A nanobody against a Chlamydiota acylphosphatase

The binder covers a patch of this acylphosphatase where a loop bearing a valine and a phenylalanine runs into a helix. A short strand and its adjoining turn lie on one side, and the end of another helix lies on the other. The nanobody meets this surface with its three CDR loops and part of its framework.

The target sequence is: MHDEATYFLFRGRVQGVFFRATAKEIADRAGIKGFVRNLPGGEVELLAQGTQAQRAKLEKELLSAFCCTLVKKESRPLERSFDGFKIEF

The starting nanobody is: DVQLVESGGGLVQPGGSLRLSCAASGDIFSSLSMGWYRQAPGKQRELVATIMINGNTWYADSVKGRFTISRDNAKNTVYLQMNSLRPEDTAVYYCNAEERVGYSTTADYWGQGTLVTVSS

In silico complex, binder last:
């Protein structure tokens, strides 16, 4: 049972470049729950509920595929349940 | 606005190859990131490949090593070269473009799709 999630904040060329779509595809294949969302000002936030290995794979693939930096990574308690992984707005 | 038109689908035997093309109208092609999705009957649409303005690419694990996405900005066209095709690659393939249009806002543009059938 995964009672925790990891919050990520990505900065860089992350909006309008298939970042959210790529994150969702990776998450869906891995069974990761949570969301990804564009923020005002050009950053993207992502919340991932899964094993440490699954979350690490998602992080590594996104950082490898995009010209971006990870500016925040923190454990968070789950504030709501997730039905899979969603692009939110 | 942008119109996207796919071509190159068809029937092919397993192990064969096809090249899909997606022609984009408009002057902003060089500012768009482009991608290919596919949707098999009864399944959710999945992203298979993307190409950014700078040429960086991403591929889904299911197609890595077999599919290659490329772009030709002079022709406003993106390509998906599909090699070593398998029956599970059978799907309607959609070209998609994403554009940032405002604070946290993007626009999506979609083609009508081209059918690829891989069958012996």
């Amino acid at each position: 049972m995964h009672d925790e999630a990891t919050y990520f904040l990505f900065r860089g060329r992350v909006q309008g470049v298939f970042f959210r779509a790529t994150a969702k595809e990776i998450a869906d294949r891995a069974g990761i729950k949570g969301f990804v969302r564009n923020l005002p000002g050009g950053e993207v936030e992502l919340l991932a509920q899964g094993t440490q290995a699954q979350r690490a794979k998602l992080e590594k693939e996104l950082l490898s595929a995009f010209c971006c930096t990870l500016v925040k990574k923190e454990s968070r308690p789950l504030e709501r349940s997730f039905d899979g992984f969603k692009i939110e707005f | 606005d942008v119109q996207l038109v796919e071509s190159g689908g068809g029937l092919v035997q397993p192990g064969g190859s096809l090249r899909l093309s997606c022609a984009a109208s408009g002057d902003i092609f060089s500012s768009l990131s482009m991608g290919w999705y596919r949707q098999a009957p009864g399944k959710q649409r999945e992203l298979v490949a993307t190409i950014m303005i700078n040429g960086n690419t991403w591929y889904a694990d299911s197609v890595k090593g077999r599919f290659t996405i490329s772009r030709d900005n002079a022709k406003n066209t993106v390509y998906l070269q599909m090699n070593s095709l398998r029956p599970e690659d059978t799907a309607v393939y959609y070209c998609n473009a994403e554009e940032r249009v405002g604070y946290s806002t993007t626009a999506d543009y979609w083609g009508q799709g081209t059918l690829v059938t891989v069958s012996s």

The structures and binding changes described here all come from computation, and none has been confirmed by measurement. Numbering runs sequentially along each chain, without an antibody scheme. Mutations are always in the binder, and each mutant is compared with its parent, the best design up to that point.

At the start, binder S33, L47, T50, N96 and E98 surround target F18. Binder E98 also hydrogen bonds to the target backbone from G16 to F18 and forms a salt bridge with target R20. Binder W58 lies across the helices, while CDR3 reaches target Q15 and the stretch from N38 to P40.

The first mutant combines N54F, W58Q and T106E, and its predicted hold on the target is far looser than the parent's. In the parent, binder N54 grazes target C67, W58 rests against target T22, E25 and A65, and T106 hydrogen bonds to target R20. The mutant has no reliable docked structure. Losing the broad tryptophan ring could be costly, but the three mutations cannot be separated.

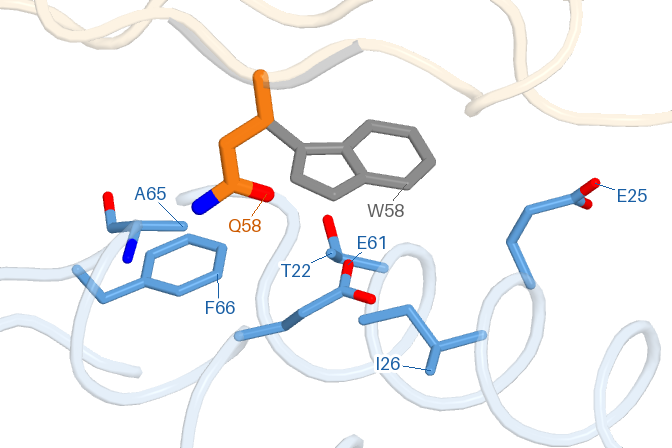
W58Q laid onto the parent's pose near target T22, E25 and A65, with the old side chain gray, the new one orange and target residues blue. Each close-up shows one of several predicted models, with close polar atoms joined by dashes; the discussion ignores those that don't recur across predictions.

If the binder is given T50W, it is expected to bind much worse. The threonine in CDR2 sits directly against target F18, and with tryptophan there the model finds no convincing complex. I infer that the space beside the phenylalanine is too tight for another large ring.

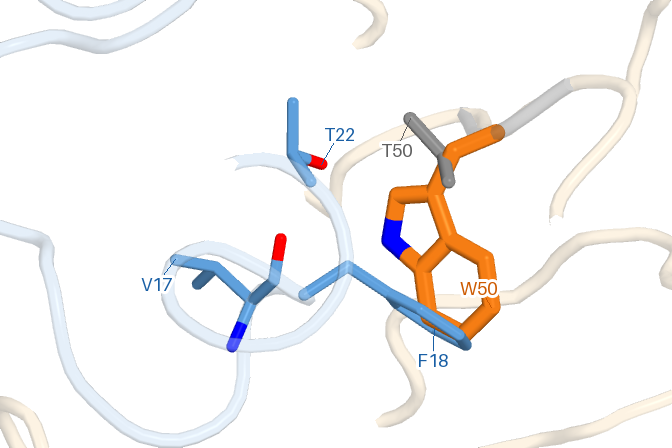
T50W laid onto the parent's pose, with target V17, F18 and T22.

With S33W, A97L and S104Q, the binder is expected to associate far less readily than the parent. Binder S33 normally nestles against target V17 and F18, A97 just reaches F18, and S104 leans on target N38, L39 and P40. All three replacements are larger, so crowding is plausible, but there is no dependable pose to show where.

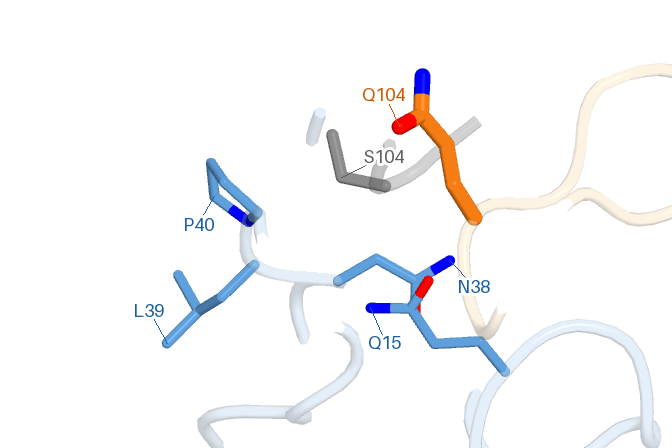
S104Q laid onto the parent's pose, with target Q15, N38, L39 and P40.

In mutant S31E, predicted binding is essentially preserved. Neither serine nor glutamate at this CDR1 position makes a lasting contact, so the new charge presumably faces solvent. Binder L47 picks up a contact with target T22 to no evident benefit, and the starting design remains the parent.

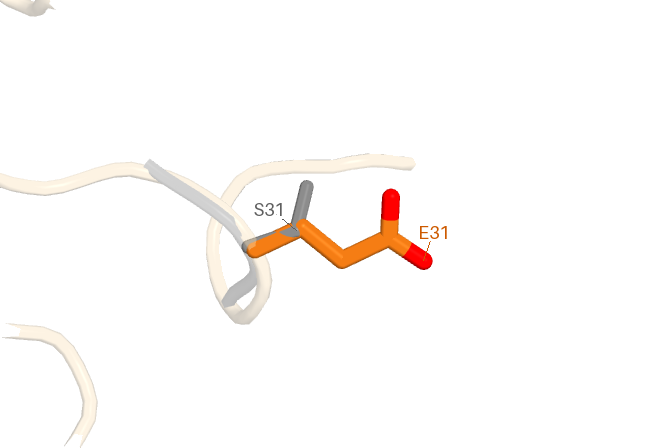
S31E, with no target residue close enough to be drawn.

According to the model, G35S with S104N likely diminishes binding. The binder docks differently: position 35 now brushes target V17 instead of F18, and position 104 leaves target N38, L39 and P40 for G42. Either added side-chain bulk beside the phenylalanine or the larger residue in CDR3 could be shifting it. Neither mutation is kept.

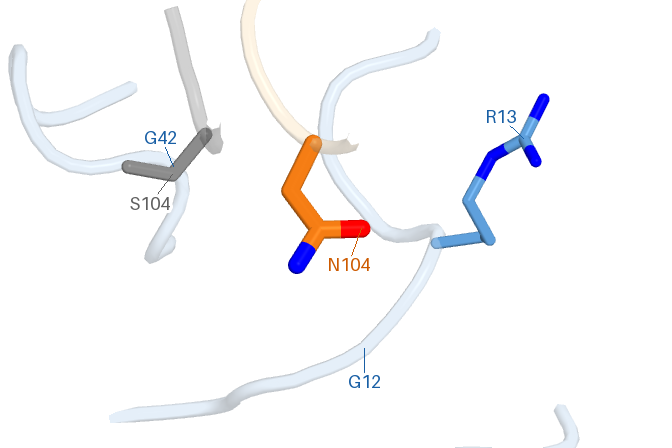
S104N with the old binder laid onto the new pose, near target G12, R13 and G42.

Judged against the parent, the mutant with M34L, R100D and S104G has a firmer predicted hold. Binder position 34 stays at the margin of target F18. D100 still lies against target Q15, though without the arginine's hydrogen bond, and binder E98 loses its bond to the target G16 backbone. G104 trades the serine's packing for a backbone hydrogen bond to target N38. Glycine may let the loop approach the strand more easily, though the gain belongs to the three mutations together. This becomes the parent.

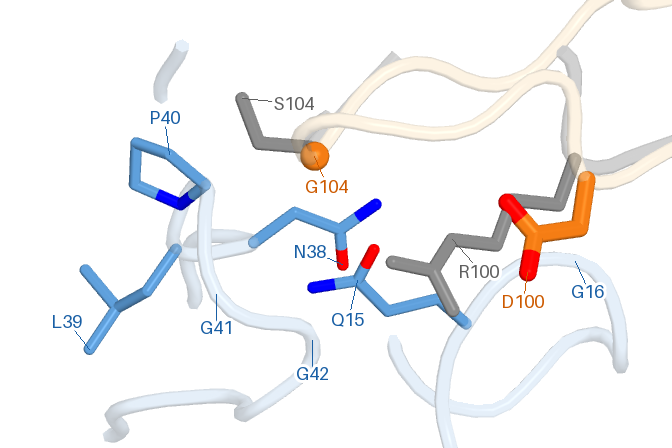
S104G and R100D, with target Q15, G16, N38, L39 and P40.

Given E99L and Y103G, the binder is predicted to bind better. Both positions are peripheral before and after, with 99 skimming target G16 and 103 skimming target P40. The new contact is elsewhere, a hydrogen bond from binder T106 to target N38. The effect may therefore come through the shape of CDR3, which glycine makes more pliable. Both mutations are carried forward.

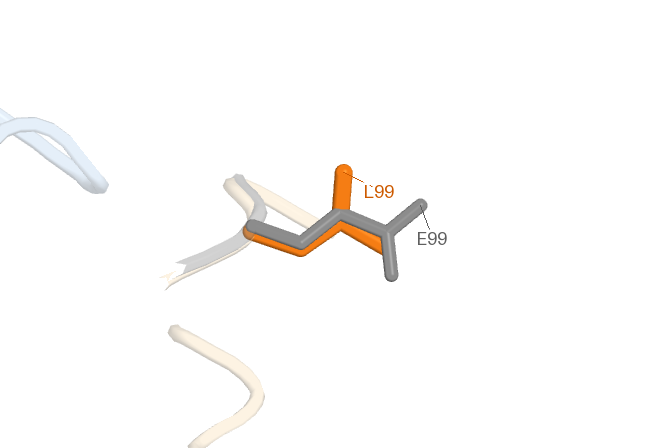
E99L, with no target residue near enough to be drawn.

The S33R mutant is predicted to associate far less readily than the parent. By now the binder's serine hydrogen bonds to the backbone of target G16 as well as fitting against V17 and F18. With arginine, no credible complex emerges. A long, charged side chain seems a poor match for this snug, largely nonpolar site, and the earlier mutant containing S33W is consistent with a size limit.

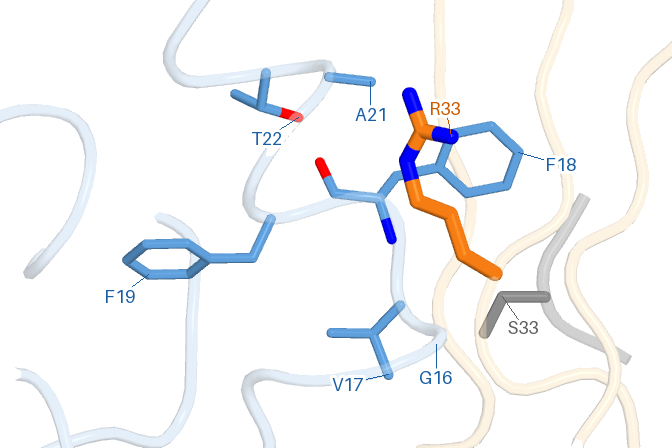
S33R laid onto the parent's pose, with target G16, V17 and F18.

In mutant M52Q, computed binding is enhanced. The methionine in CDR2 lies against target V17 and F66. Glutamine keeps that packing and adds a hydrogen bond to the backbone of target A65. It has a similar reach but ends in an amide, which probably suits the exposed backbone at the end of the helix. Q52 joins the parent.

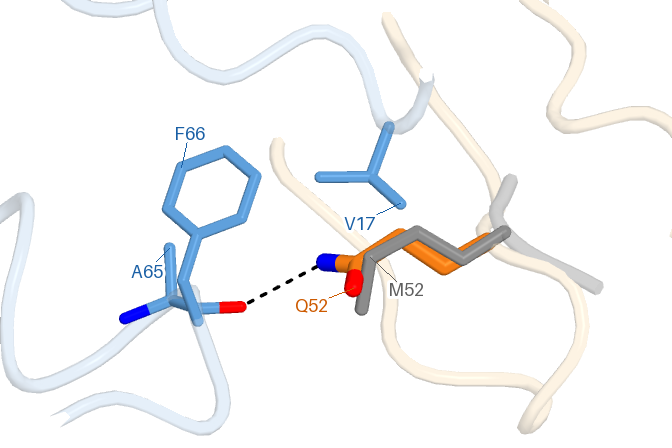
M52Q, with target V17, A65 and F66.

From what the model says, I53L with T106V likely has little effect on binding. Binder position 53 goes from no stable contact to a glancing one with target V17. V106 still sits against target G16 but, lacking a hydroxyl, gives up the threonine's hydrogen bonds to the G16 backbone and to N38. Those bonds appear dispensable here, unless the leucine compensates. The parent is unchanged.

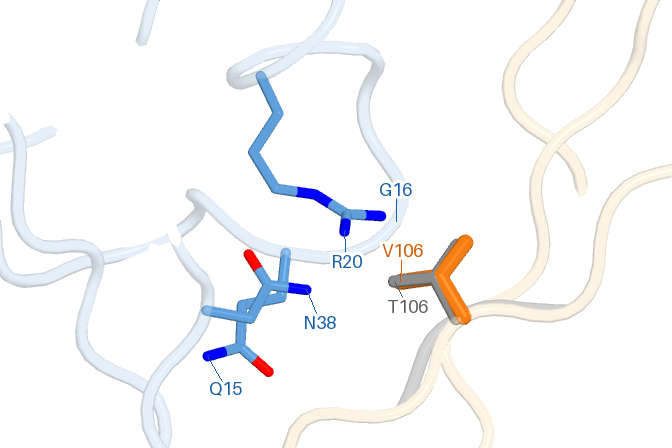
T106V, with target Q15, G16, R20 and N38.

The S33T mutant's predicted hold is looser than the parent's. Threonine reproduces the serine's contacts with target G16, V17 and F18, and the difference appears at binder Q52. That residue gains a hydrogen bond to the target V17 backbone but loses its packing against V17 and F66 and its bond to A65. The extra methyl group apparently disturbs a neighbour, so serine stays.

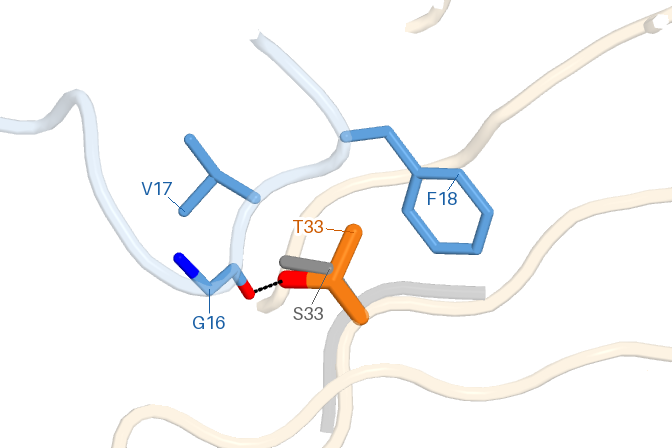
S33T, with target G16, V17 and F18.

If the binder is given Q52T and I53D, it is predicted to bind about as well as before. The shorter T52 only grazes target V17 and F66 and no longer bonds to A65. Meanwhile D53, at a previously idle position, forms a salt bridge with target R13, and binder W58 adds a contact with target I26. The gains and losses may cancel, and the pair is not adopted.

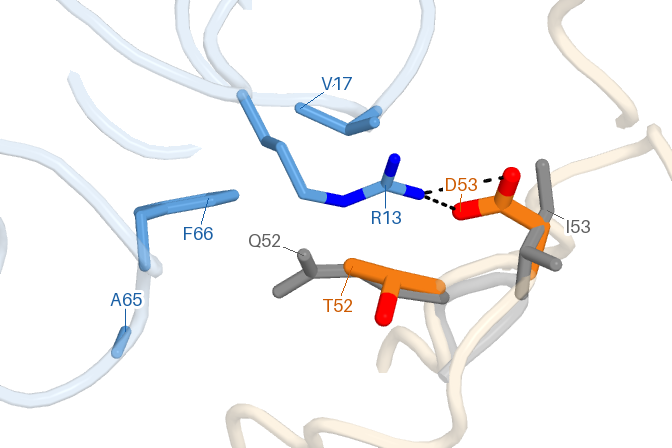
Q52T and I53D, with target R13, V17, A65 and F66.

With S33T and L34F, the binder is expected to associate far less readily than the parent. T33 keeps the serine's contacts, and binder Q52 again loses its grip on target V17, A65 and F66. Since S33T alone costs less, L34F seems responsible for the further drop. The contacts do not explain it, as leucine and phenylalanine both scarcely reach target F18. Position 34 usually points into a nanobody's core, where a ring might distort CDR1.

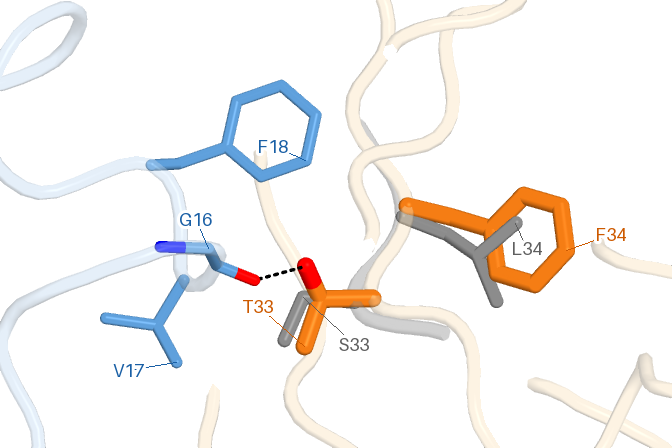
S33T and L34F, with target G16, V17 and F18.

In the mutant with L99I and D100G, predicted binding is diminished. Binder position 99 loses its light touch on target G16, and position 100 leaves target Q15 to brush G16. Binder T106 also loses its packing against G16 and its bond to target N38. I suspect that the branched isoleucine, the flexible glycine or both alter how CDR3 settles. The parent stands.

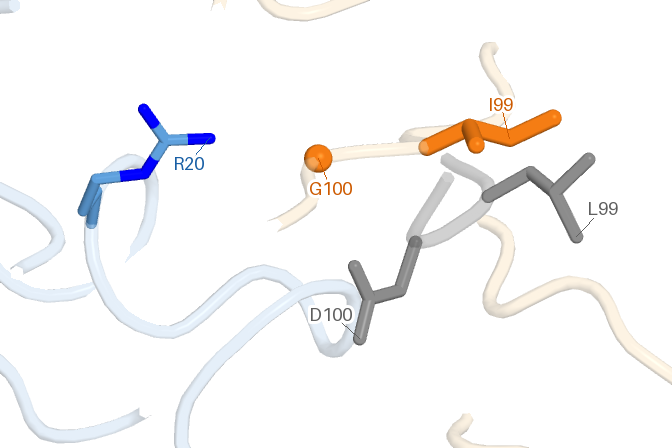
D100G and L99I with the old binder laid onto the new pose, near target R20.

The model says that W58F, E98D and G104D together likely diminish binding greatly. Binder F58 keeps target T22 and E25 but exchanges A65 for I26. D98 retains the glutamate's contacts and forms a salt bridge with target R20, which the parent now lacks. D104 loses the backbone bond to target N38 and only grazes target F89.

Elsewhere, binder Y37, A60 and D100 gain contacts with target F18, E25 and R20, respectively. Binder L47 loses its backbone bond to E25, N96 leaves F18, and D100 leaves Q15. The new contacts evidently do not pay for this broad rearrangement, which cannot be assigned to one mutation. None is kept.

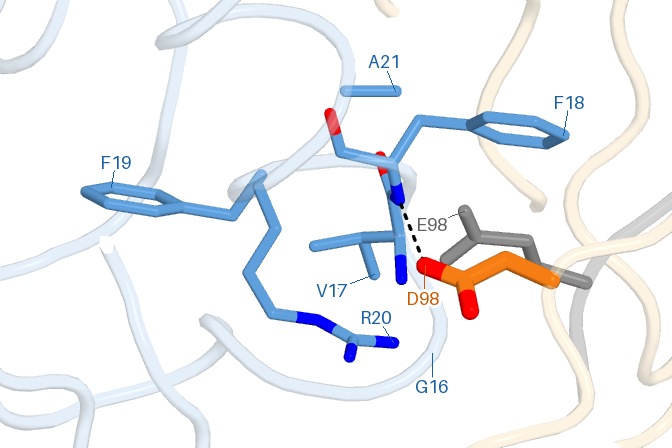
E98D, with target G16, V17, F18 and R20.

Judged against the parent, the mutant with G103Y and G104S has a looser predicted hold. These mutations restore the starting residues. Y103 brushes target Q15 instead of P40, and S104 loses the bond to target N38 without recovering its original packing. Binder T106 loses its packing against target G16 and its bond to N38, while W58 gains target I26. This supports keeping the glycines as a pair, without showing which matters more.

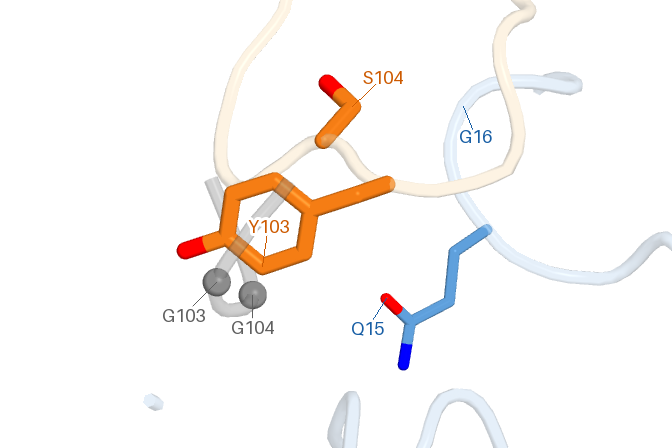
G104S and G103Y with the old binder laid onto the new pose, near target Q15 and G16.

The best design overall carries M34L, M52Q, E99L, R100D, Y103G and S104G. It is predicted to bind far better than the starting nanobody, and its interface is modelled with confidence.

Its sequence is: DVQLVESGGGLVQPGGSLRLSCAASGDIFSSLSLGWYRQAPGKQRELVATIQINGNTWYADSVKGRFTISRDNAKNTVYLQMNSLRPEDTAVYYCNAELDVGGGTTADYWGQGTLVTVSS

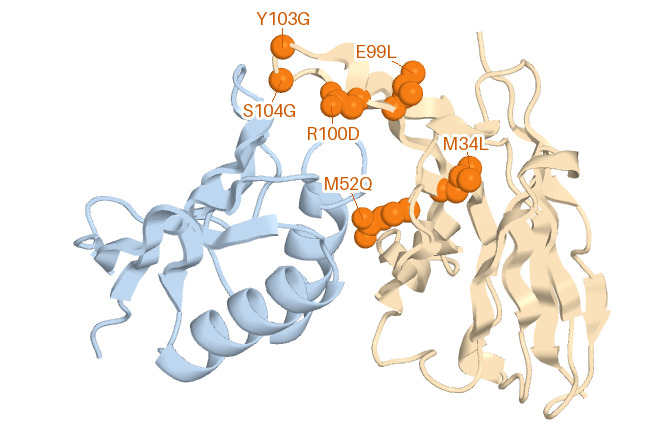
The final complex, with the target pale blue, the binder pale orange and the side chains that differ from the start as orange spheres.

For this target, the predictions favor a close fit around its G16, V17 and F18. That means small binder residues at S33 and T50, with N96 beside the ring and E98 hydrogen bonding to the loop backbone. Along the target's helices, the favored design keeps binder L47 and W58 as broad nonpolar contacts, and Q52 has the length and polar tip to touch target V17 and F66 while bonding to A65. In CDR3, the predictions favor L99 and D100 beside the target's Q15 and G16, and glycines at 103 and 104, with the backbone meeting target N38.

Binder positions 31, 53 and 106 appear more tolerant, at least of the substitutions in the mutants that matched their parents. The changes to avoid are added bulk at 33 or 50, a ring at 34, and probably side chains on the CDR3 glycines. Even a mutation that keeps all its own contacts can weaken predicted binding if it unsettles a neighbour.